The binder covered a surface of loops, strands and a short helical stretch on a bacterial PemK/MazF family toxin from a type II toxin-antitoxin system. All structures were modelled and all binding effects predicted from them, not measured.

Target sequence: MTGSSDQPFIRRDVVLVNFLFSEETGSKRRPVLVLSSPEYHQGRQESVVAAVTSNTRRVLPGDLLMDDWEHAGLPLPSVVTGIIRTIKQGMIERKLGQVSDKDMANVEINLINTLGLKG

Starting antibody Fv: VH: QVQLVQSGAEVKKPGSSVKVSCKASGGTSGVSLSSWVRQAPGQGLEYLGWIVAKYDSAKYNEKFKGRVTITADKSTSTAYMELSSLRSEDTAVYYCARKYVDLDNRTVKGDYWGQGTMVTVSS VL: DVVMTQSPLSLPVTLGQPASISCRSSQSLSISDEHVHLYWFQQRPGQSPRRLIYKGSNRDSGVPDRFSGSGSGTDFTLKISRVEAEDVGVYYCMQTYQSPETFGQGTKLEIK

Computed backbone of the complex, before any changes:
């Protein structure tokens, strides 16, 4: 915060994260969708995220093929996967964009089902 | 340096199908996204859908639900658009557009358009 | 679908004079303060479309600097600072804010 113009990231942000040890990508950097609230981020170093991939070959239960990937700052059709992770906030390099209202609503439906949060 | 070459003009009867091809020549690298757009005579542009050849994943404008199919052949760098149950209002020039994305650098390497394919539907 | 409305639909211009084309969307195409999901295309007579401007104001490779895009929210403008003979054609705006992608009706630029 001090000496920087960077803003805190928030829920719905698509951010670029440095995953140094992921074997699936062969890449150090991957996009993720921030799921956790600003309140969750206060007083801790963690954030809860969903992995985002341009591998659209198979959309599994809990995954969302985004309608509005360019809206979210992504160069290709992409999937918000049902793969939920906790990362350190310091792993976030920069914001790419935000998920559209429509896509985020569908992500939320998928999260409720994946986590078994039915009423 | 990449050129997209489309198949030639076609004259079709109502109720038949047409399949237009779009082949890339020259050096290509990265993940391709091919899109199809049409233009009726004297009219503007209308989006049909897209395919990512690497993943064989396609999506279509709901306006054409059930009538459009987009496929790709990675070995020949060719995308295809097939439109079935043709109507006279499907008479148009059909264009392919393709971009290549470098996933390592997360950058677009190019954005190219084919020359267009005239499809005429008449009885 | 997001409706894109262009004006004017026909634009006769004297060589060397400026030209301005407006595009209005039925909903905002801006996210935060950075991203504008609007594109401009040029279609010369007998040719396929060519992208001129991406993300509201960025010129594509090889596009002359006399072309500029501006605007935010629902109102966008393509300007040509000095029209040349090769600029004759139809100009389209396109949005990628919400699927499906949609185009304006086109603006035909002619030399008078």
């Amino acid at each position: 915060m001090t000496g920087s113009s960077d803003q805190p990231f928030i829920r719905r942000d698509v951010v670029l994260v440095n995953f140094l040890f992921s074997e699936e990508t062969g890449s150090k950097r991957r996009p993720v969708l921030v799921l956790s609230s600003p309140e969750y981020h206060q007083g801790r170093q963690e954030s809860v995220v969903a992995a985002v991939t341009s591998n659209t070959r198979r959309v599994l239960p809990g995954d969302l093929l985004m309608d509005d990937w360019e809206h979210a700052g992504l160069p290709l059709p992409s999937v918000v996967t049902g793969i939920i992770r906790t990362i350190k906030q310091g792993m976030i390099e920069r914001k790419l964009g935000q998920v559209s209202d429509k896509d985020m609503a569908n992500v939320e439906i998928n999260l409720i089902n994946t986590l078994g949060l039915k009423g | 340096q990449v050129q997209l070459v489309q198949s030639g003009a076609e004259v079709k009867k109502p109720g038949s199908s047409v399949k237009v091809s779009c082949k890339a020549s020259g050096g290509t690298s990265g993940v391709s996204l091919s899109s199809w757009v049409r233009q009726a005579p004297g009219q503007g542009l209308e989006y049909l859908g897209w395919i990512v050849a690497k993943y064989d994943s396609a999506k279509y404008n709901e306006k054409f639900k059930g009538r459009v199919t987009i496929t790709a052949d990675k070995s020949t760098s060719t995308a295809y658009m097939e439109l079935s149950s043709l109507r006279s209002e499907d008479t148009a020039v059909y264009y392919c557009a393709r971009k290549y994305v470098d996933l390592d650098n997360r950058t677009v390497k190019g954005d190219y358009w084919g020359q267009g394919t005239m499809v005429t539907v008449s009885s | 679908d997001v409706v894109m409305t262009q004006s004017p639909l026909s634009l006769p211009v004297t060589l060397g004079q400026p030209a301005s084309i407006s595009c209005r969307s039925s909903q905002s195409l801006s996210i935060s303060d950075e991203h504008v999901h609007l594109y401009w295309f040029q279609q010369r007579p007998g040719q396929s479309p060519r992208r001129l401007i991406y993300k509201g104001s960025n010129r594509d490779s090889g596009v002359p600097d006399r072309f500029s895009g501006s605007g935010s929210g629902t109102d966008f403008t393509l300007k040509i600072s000095r029209v040349e003979a090769e600029d004759v054609g139809v100009y389209y705006c396109m949005q990628t804010y919400q699927s499906p992608e949609t185009f304006g009706q086109g603006t035909k630029l002619e030399i008078k």

Heavy- and light-chain residues carry the prefixes H: and L:, and unprefixed residues belong to the target. Numbering is sequential along each chain rather than by an antibody scheme. Initially, CDR-H1 and CDR-H2 lay over Leu76, Pro77 and the Ser54–Arg57 loop, CDR-H3 reached Pro75, Leu16 and Pro31, and the light chain met helical Glu70 and His71. Each candidate was made from, and compared with, the best design so far, termed the baseline.

## Candidate 1

Edited by L:T96S in CDR-L3, the binder was predicted to bind about as strongly. Serine kept threonine's contact with Glu70 and added a hydrogen bond to it, but the backbone of L:Tyr97 lost its bond to His71. These changes may have cancelled, and the baseline stood.

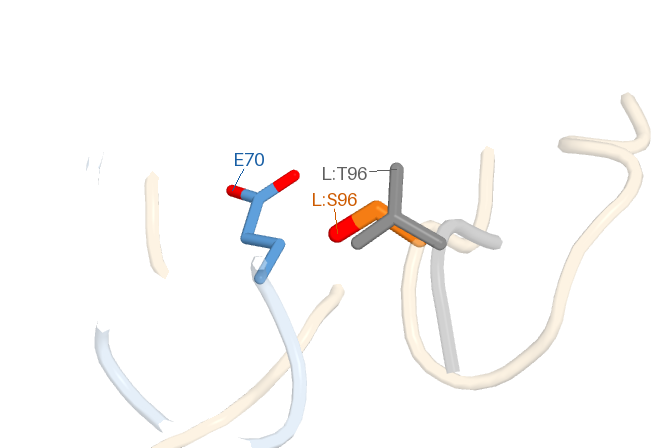
L:T96S beside Glu70, with the old side chain in gray, the new one in orange and the target in blue. In every panel, a dashed line is a polar contact in that particular model; the description keeps to bonds found in a majority of the models.

## Candidate 2

With H:R106Y in CDR-H3, predicted binding improved. Tyrosine retained arginine's contacts with Leu16 and Pro31 and also reached Pro75. An uncharged ring probably suited this nonpolar patch better. Elsewhere, H:Leu33 met Leu76 and L:His37 hydrogen-bonded to the His71 backbone, while H:Ser57 lost its bond to the Thr56 backbone. The substitution was carried forward.

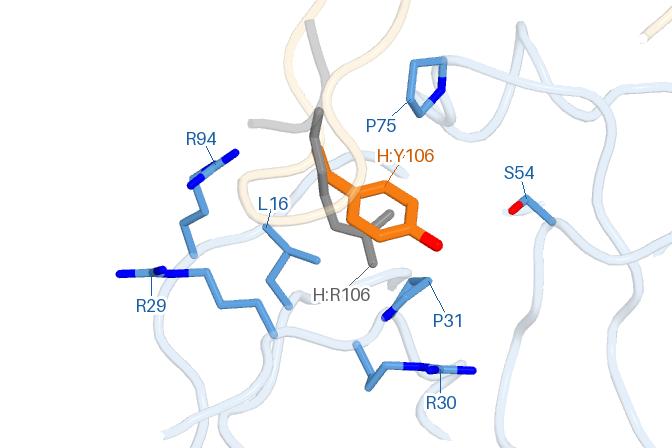
H:R106Y among target residues including Leu16, Pro31 and Pro75.

## Candidate 3

Variant H:Y55N, in CDR-H2, was predicted to be affinity-lowering. Tyrosine had rested against Ser54, Asn55 and Arg57. Asparagine still touched Arg57 and hydrogen-bonded to Thr56 and the Ser54 backbone, but these bonds, formed in competition with water, apparently did not replace the ring's broad coverage. Tyrosine was retained.

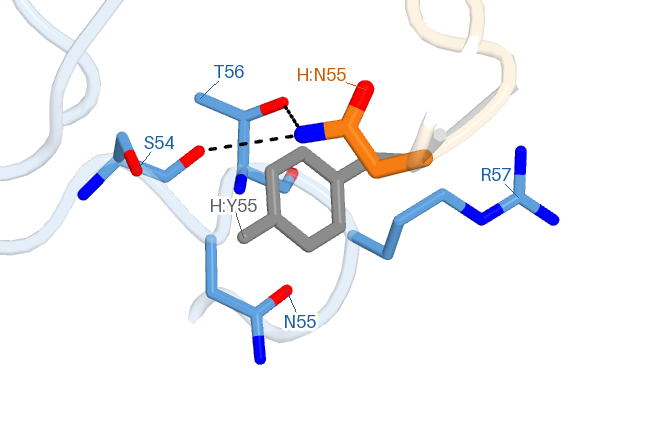
H:Y55N at the target's Ser54–Arg57 loop.

## Candidate 4

For L:H35F in CDR-L1, the computed direction of binding was upward. Histidine had only grazed Leu96 and Gly97, whereas phenylalanine settled against them. The more hydrophobic ring seemed to fit this strand better in this background, and the candidate became the baseline.

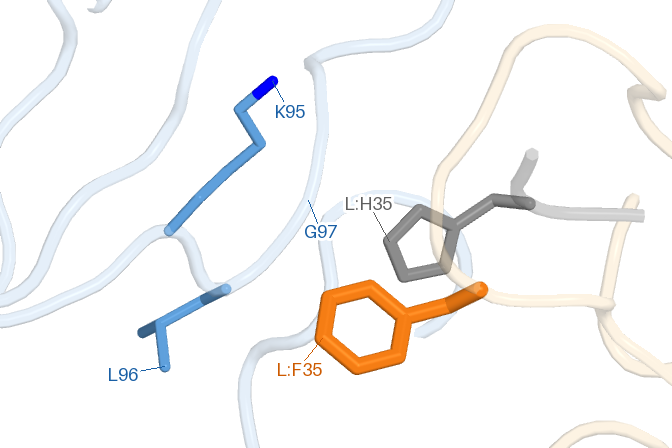
L:H35F beside Lys95, Leu96 and Gly97.

## Candidate 5

When H:L33V was made in CDR-H1, predicted binding went down. Leucine had contacted Trp69 and Pro77; valine contacted Leu76 and Pro77, and H:Leu103 also met Leu76. The shorter side chain's failure to reach Trp69 was the likely cost, and leucine stayed.

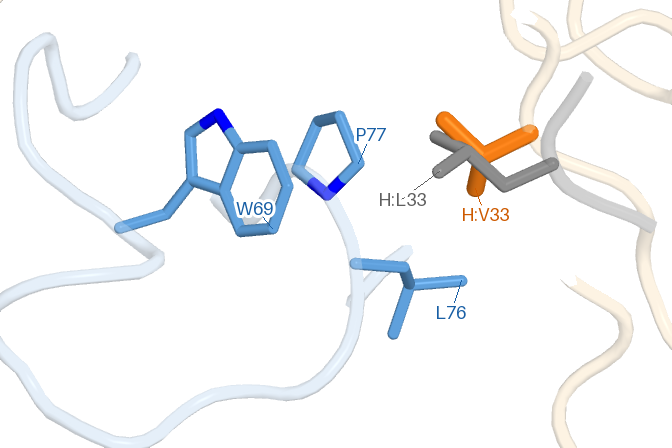
H:L33V with Trp69, Leu76 and Pro77.

## Candidate 6

Edited by H:V101F in CDR-H3 and L:F35V, the binder was predicted to bind far less strongly. H:Phe101 touched Pro75 and Leu76 as valine had, gaining no partner for its bulk. L:Val35 made no lasting target contact, and the main-chain hydrogen bond between H:Asp104 and Arg29 disappeared. The penalty could not be assigned to either substitution alone, and both were dropped.

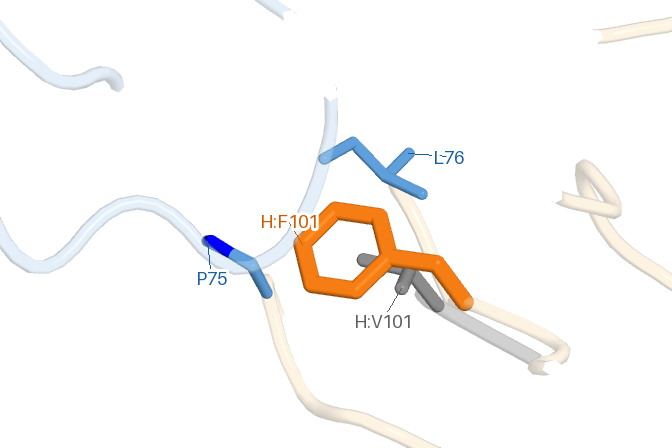
H:V101F beside Pro75 and Leu76.

## Candidate 7

With H:S57L in CDR-H2 and L:F35H, modelled binding held roughly steady. H:Leu57 exchanged serine's hydrogen bond to Thr56 for packing against Thr56 and Pro77, while H:Leu33 lost Pro77. L:His35 still touched Gly97 but hydrogen-bonded to the Leu96 backbone in place of packing there. A gain at one site may have masked a loss at the other; neither substitution was kept.

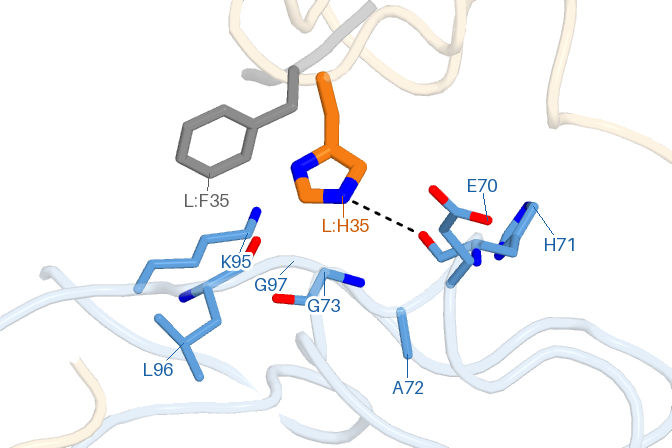
L:F35H near the target's Glu70–Gly73 and Lys95–Gly97 segments.

## Candidate 8

The variant combining H:V101I with L:Y97L in CDR-L3 was computed to be affinity-lowering. Isoleucine preserved the contacts with Pro75 and Leu76, and leucine stayed against His71, though without tyrosine's backbone hydrogen bond. The bonds from H:Lys99 to Pro75 and H:Asp104 to Arg29 also vanished, suggesting that the pair disturbed loop placement. The baseline was unchanged.

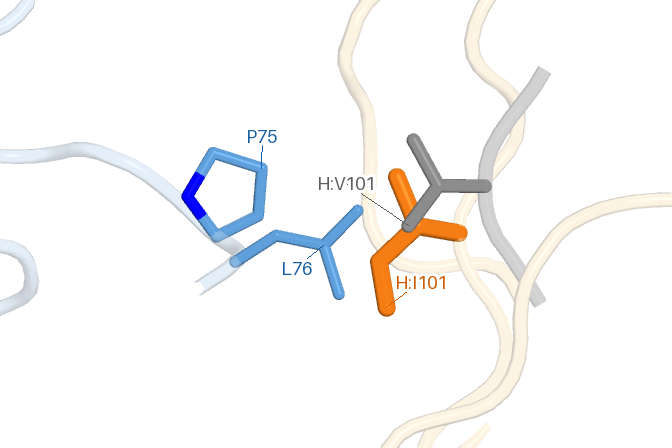
H:V101I next to Pro75 and Leu76.

## Candidate 9

For H:K99F in CDR-H3, the predicted direction of binding was steeply downward. Lysine had donated a hydrogen bond to the Pro75 backbone, which phenylalanine could not do, and the ring found no stable contact. H:Asp104 also lost its bond to Arg29. A new bond from the H:Asn105 backbone to Arg94 apparently fell short of compensating, and lysine was retained.

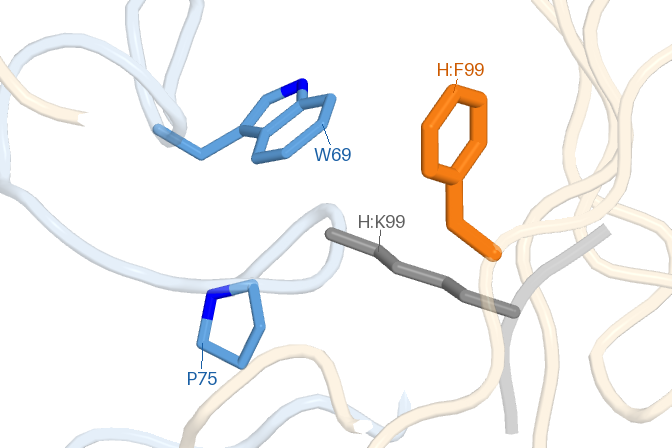
H:K99F with Trp69 and Pro75.

## Candidate 10

When L:T96L was made, predicted binding stayed about level. Leucine lay against Glu70 just as threonine had. Together with the serine result, this suggested a tolerant position with no need for a hydroxyl group. Threonine remained in the baseline.

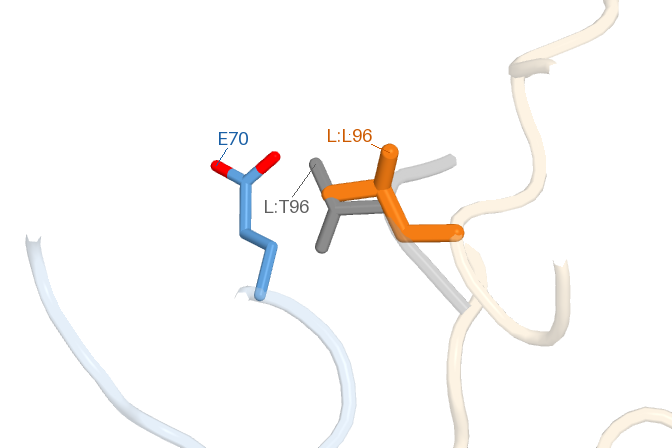
L:T96L next to Glu70.

## Candidate 11

Edited by H:Y55G and H:Y106E, the binder was expected to bind far less strongly. Glycine gave up the ring's coverage of the loop and only brushed Arg57. Glutamate kept tyrosine's partners and added Leu96, but placed a charge among nonpolar groups. Either change could have been costly.

Salt bridges formed from H:Asp56 to Arg57 and H:Lys99 to Glu70. Meanwhile, hydrogen bonds from H:Lys54 to Arg57, H:Lys99 to Pro75 and H:Asp104 to Arg29 were lost, the last giving way to simple packing. The pair was discarded.

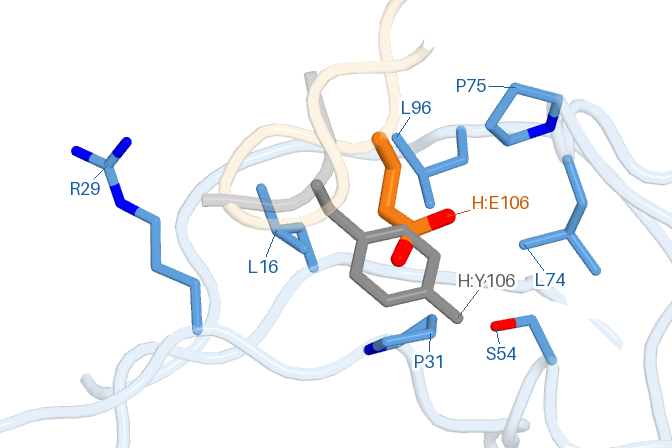
H:Y106E among target residues including Leu16, Pro31, Pro75 and Leu96.

## Candidate 12

With H:L33A, predicted binding weakened. Alanine lost leucine's contacts with Trp69 and Pro77 and scarcely reached Leu76. Like valine, it appeared too short for this hydrophobic patch, and it was not adopted.

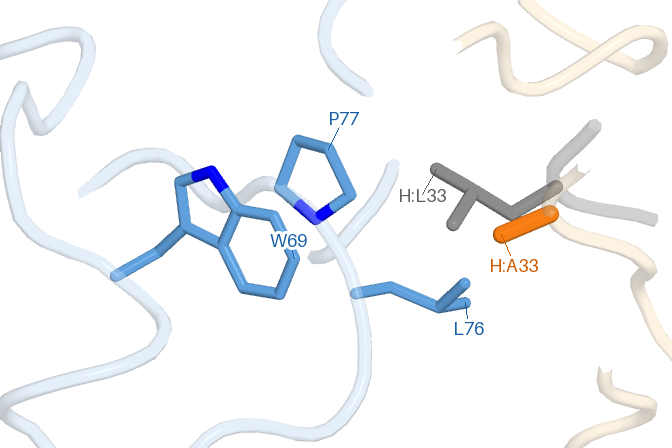
H:L33A with Trp69, Leu76 and Pro77.

## Candidate 13

The variant pairing H:D104E in CDR-H3 with L:F35S was predicted to be affinity-lowering. Despite its conserved charge, glutamate lost aspartate's main-chain hydrogen bond and only skimmed Arg29. Serine replaced the ring's packing against Leu96 and Gly97 with marginal contact at Gly97. Either loss might have contributed, and the baseline stood.

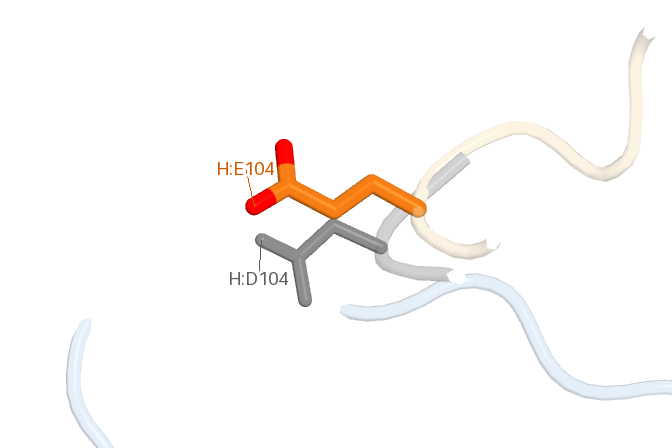
H:D104E, with no target residue near enough to be drawn.

## Candidate 14

For H:S57F together with L:E101K in CDR-L3, the computed direction of binding was upward. Phenylalanine traded serine's hydrogen bond to Thr56 for packing across Thr56, Leu65 and Pro77. L:Glu101 had placed a negative charge near Glu70, whereas lysine lay against it and formed a salt bridge. Nonpolar coverage and charge pairing both plausibly helped, although neither was tested alone. Both substitutions entered the baseline.

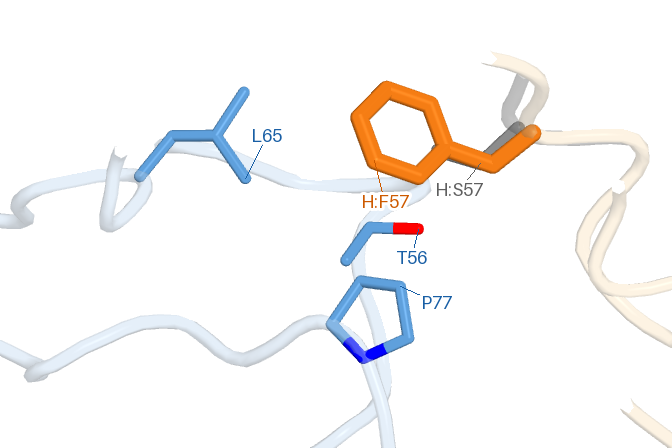
H:S57F with Thr56, Leu65 and Pro77.

## Candidate 15

When L:F35S was made alone, predicted binding stayed about the same. Phenylalanine had covered Lys95, Leu96 and Gly97, while serine only grazed Leu96 and Gly97. L:Lys101 also lost its packing against Glu70. The contacts did not explain why these losses were tolerated, and phenylalanine was kept.

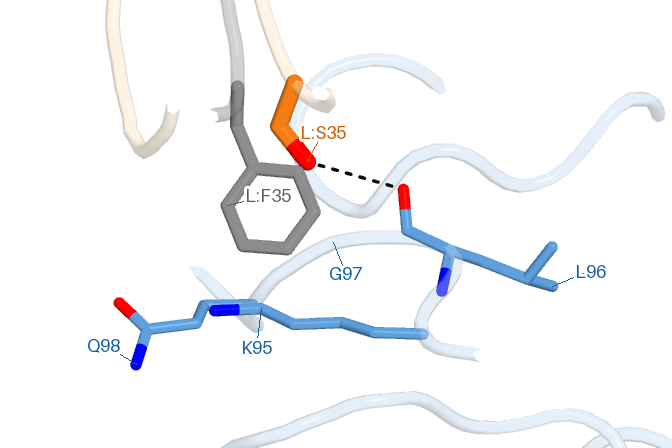
L:F35S along the target's Lys95–Gln98 strand.

## Candidate 16

Edited by H:L33V, the updated baseline was predicted to bind far less strongly, a larger penalty than in candidate 5. Leucine had spanned Trp69, Leu76 and Pro77, but valine merely brushed Leu76. Backbone hydrogen bonds from H:Leu103 to Arg30 and L:Tyr97 to His71 were lost, as was L:Lys101 packing against Glu70. Shortening this side chain may have unsettled both chains, and leucine stayed.

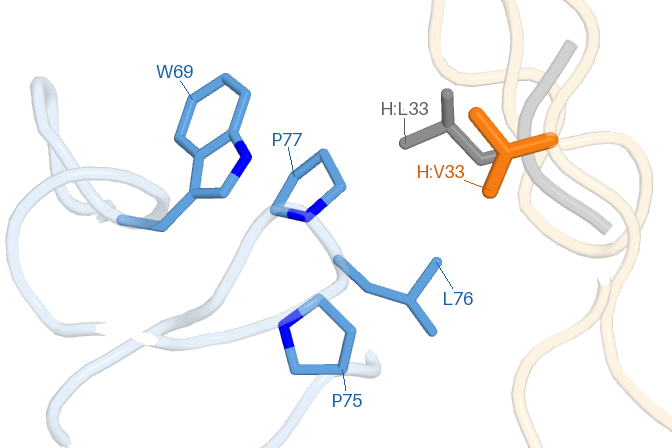
H:L33V near Trp69, Pro75, Leu76 and Pro77.

## Candidate 17

With H:L103F and H:Y106I, both in CDR-H3, modelled binding held about steady. H:Phe103 exchanged leucine's backbone bond to Arg30 for broad contact with Pro31, Val52–Ser54 and Leu74–Leu76. H:Ile106 kept Pro31 and Pro75 but swapped Leu16 for Leu96, and H:Asp104 lost its bond to Arg29. The added packing may only have offset the lost hydrogen bonds, and neither substitution was adopted.

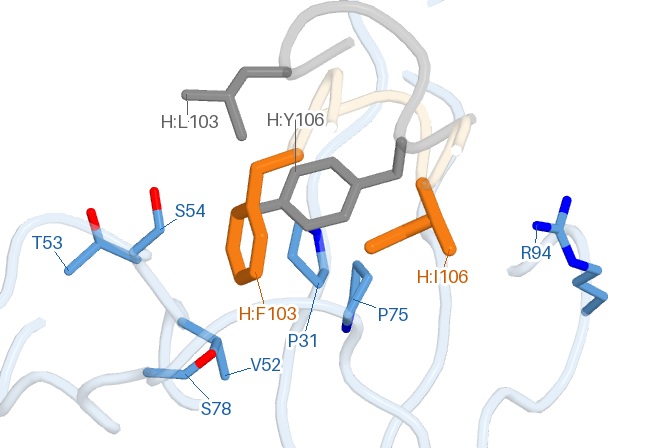
H:L103F and H:Y106I among target residues including Pro31, Val52, Thr53, Ser54 and Pro75.

## The resulting interface

The best design was candidate 14, carrying H:S57F, H:R106Y, L:H35F and L:E101K. It was predicted to bind far better than the starting Fv, and its interface was modelled with confidence.

Final sequences: VH: QVQLVQSGAEVKKPGSSVKVSCKASGGTSGVSLSSWVRQAPGQGLEYLGWIVAKYDFAKYNEKFKGRVTITADKSTSTAYMELSSLRSEDTAVYYCARKYVDLDNYTVKGDYWGQGTMVTVSS VL: DVVMTQSPLSLPVTLGQPASISCRSSQSLSISDEFVHLYWFQQRPGQSPRRLIYKGSNRDSGVPDRFSGSGSGTDFTLKISRVEAEDVGVYYCMQTYQSPKTFGQGTKLEIK

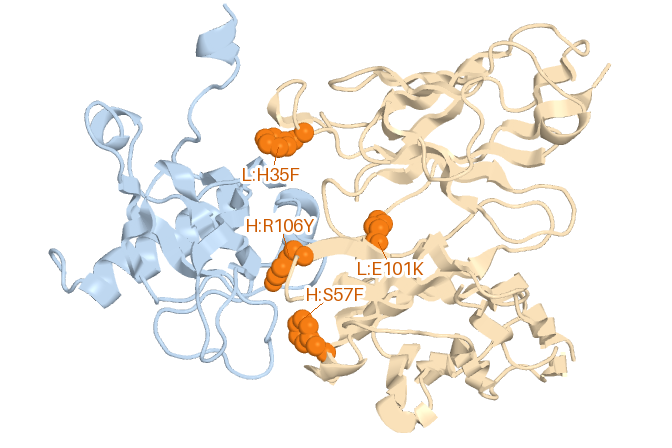
The whole final complex, with the target in pale blue, the binder in pale orange and side chains that differ from the start as orange spheres.

The predictions favored hydrophobic coverage of Trp69 and Pro75–Pro77, with leucine at H:33 supported by H:Trp50, H:Val52 and H:Val101. Around this core they favored tyrosine at H:55 against the Ser54–Arg57 loop and a large uncharged residue, such as tyrosine, at H:106. Phenylalanine at H:57 and lysine at L:101, opposite Glu70, were favored as a pair. Phenylalanine at L:35 helped in one background but was dispensable later, and L:96 tolerated both serine and leucine.

The favored polar features were a hydrogen-bond donor, lysine, at H:99 for the Pro75 backbone and, less certainly, the main-chain bonds from H:Asp104 to Arg29 and L:Tyr97 to His71. The predictions argued against shortening H:Leu33, removing the ring at H:55 or putting phenylalanine at H:99. On the evidence of paired substitutions only, they also cautioned against extra bulk at H:101 and a negative charge at H:106.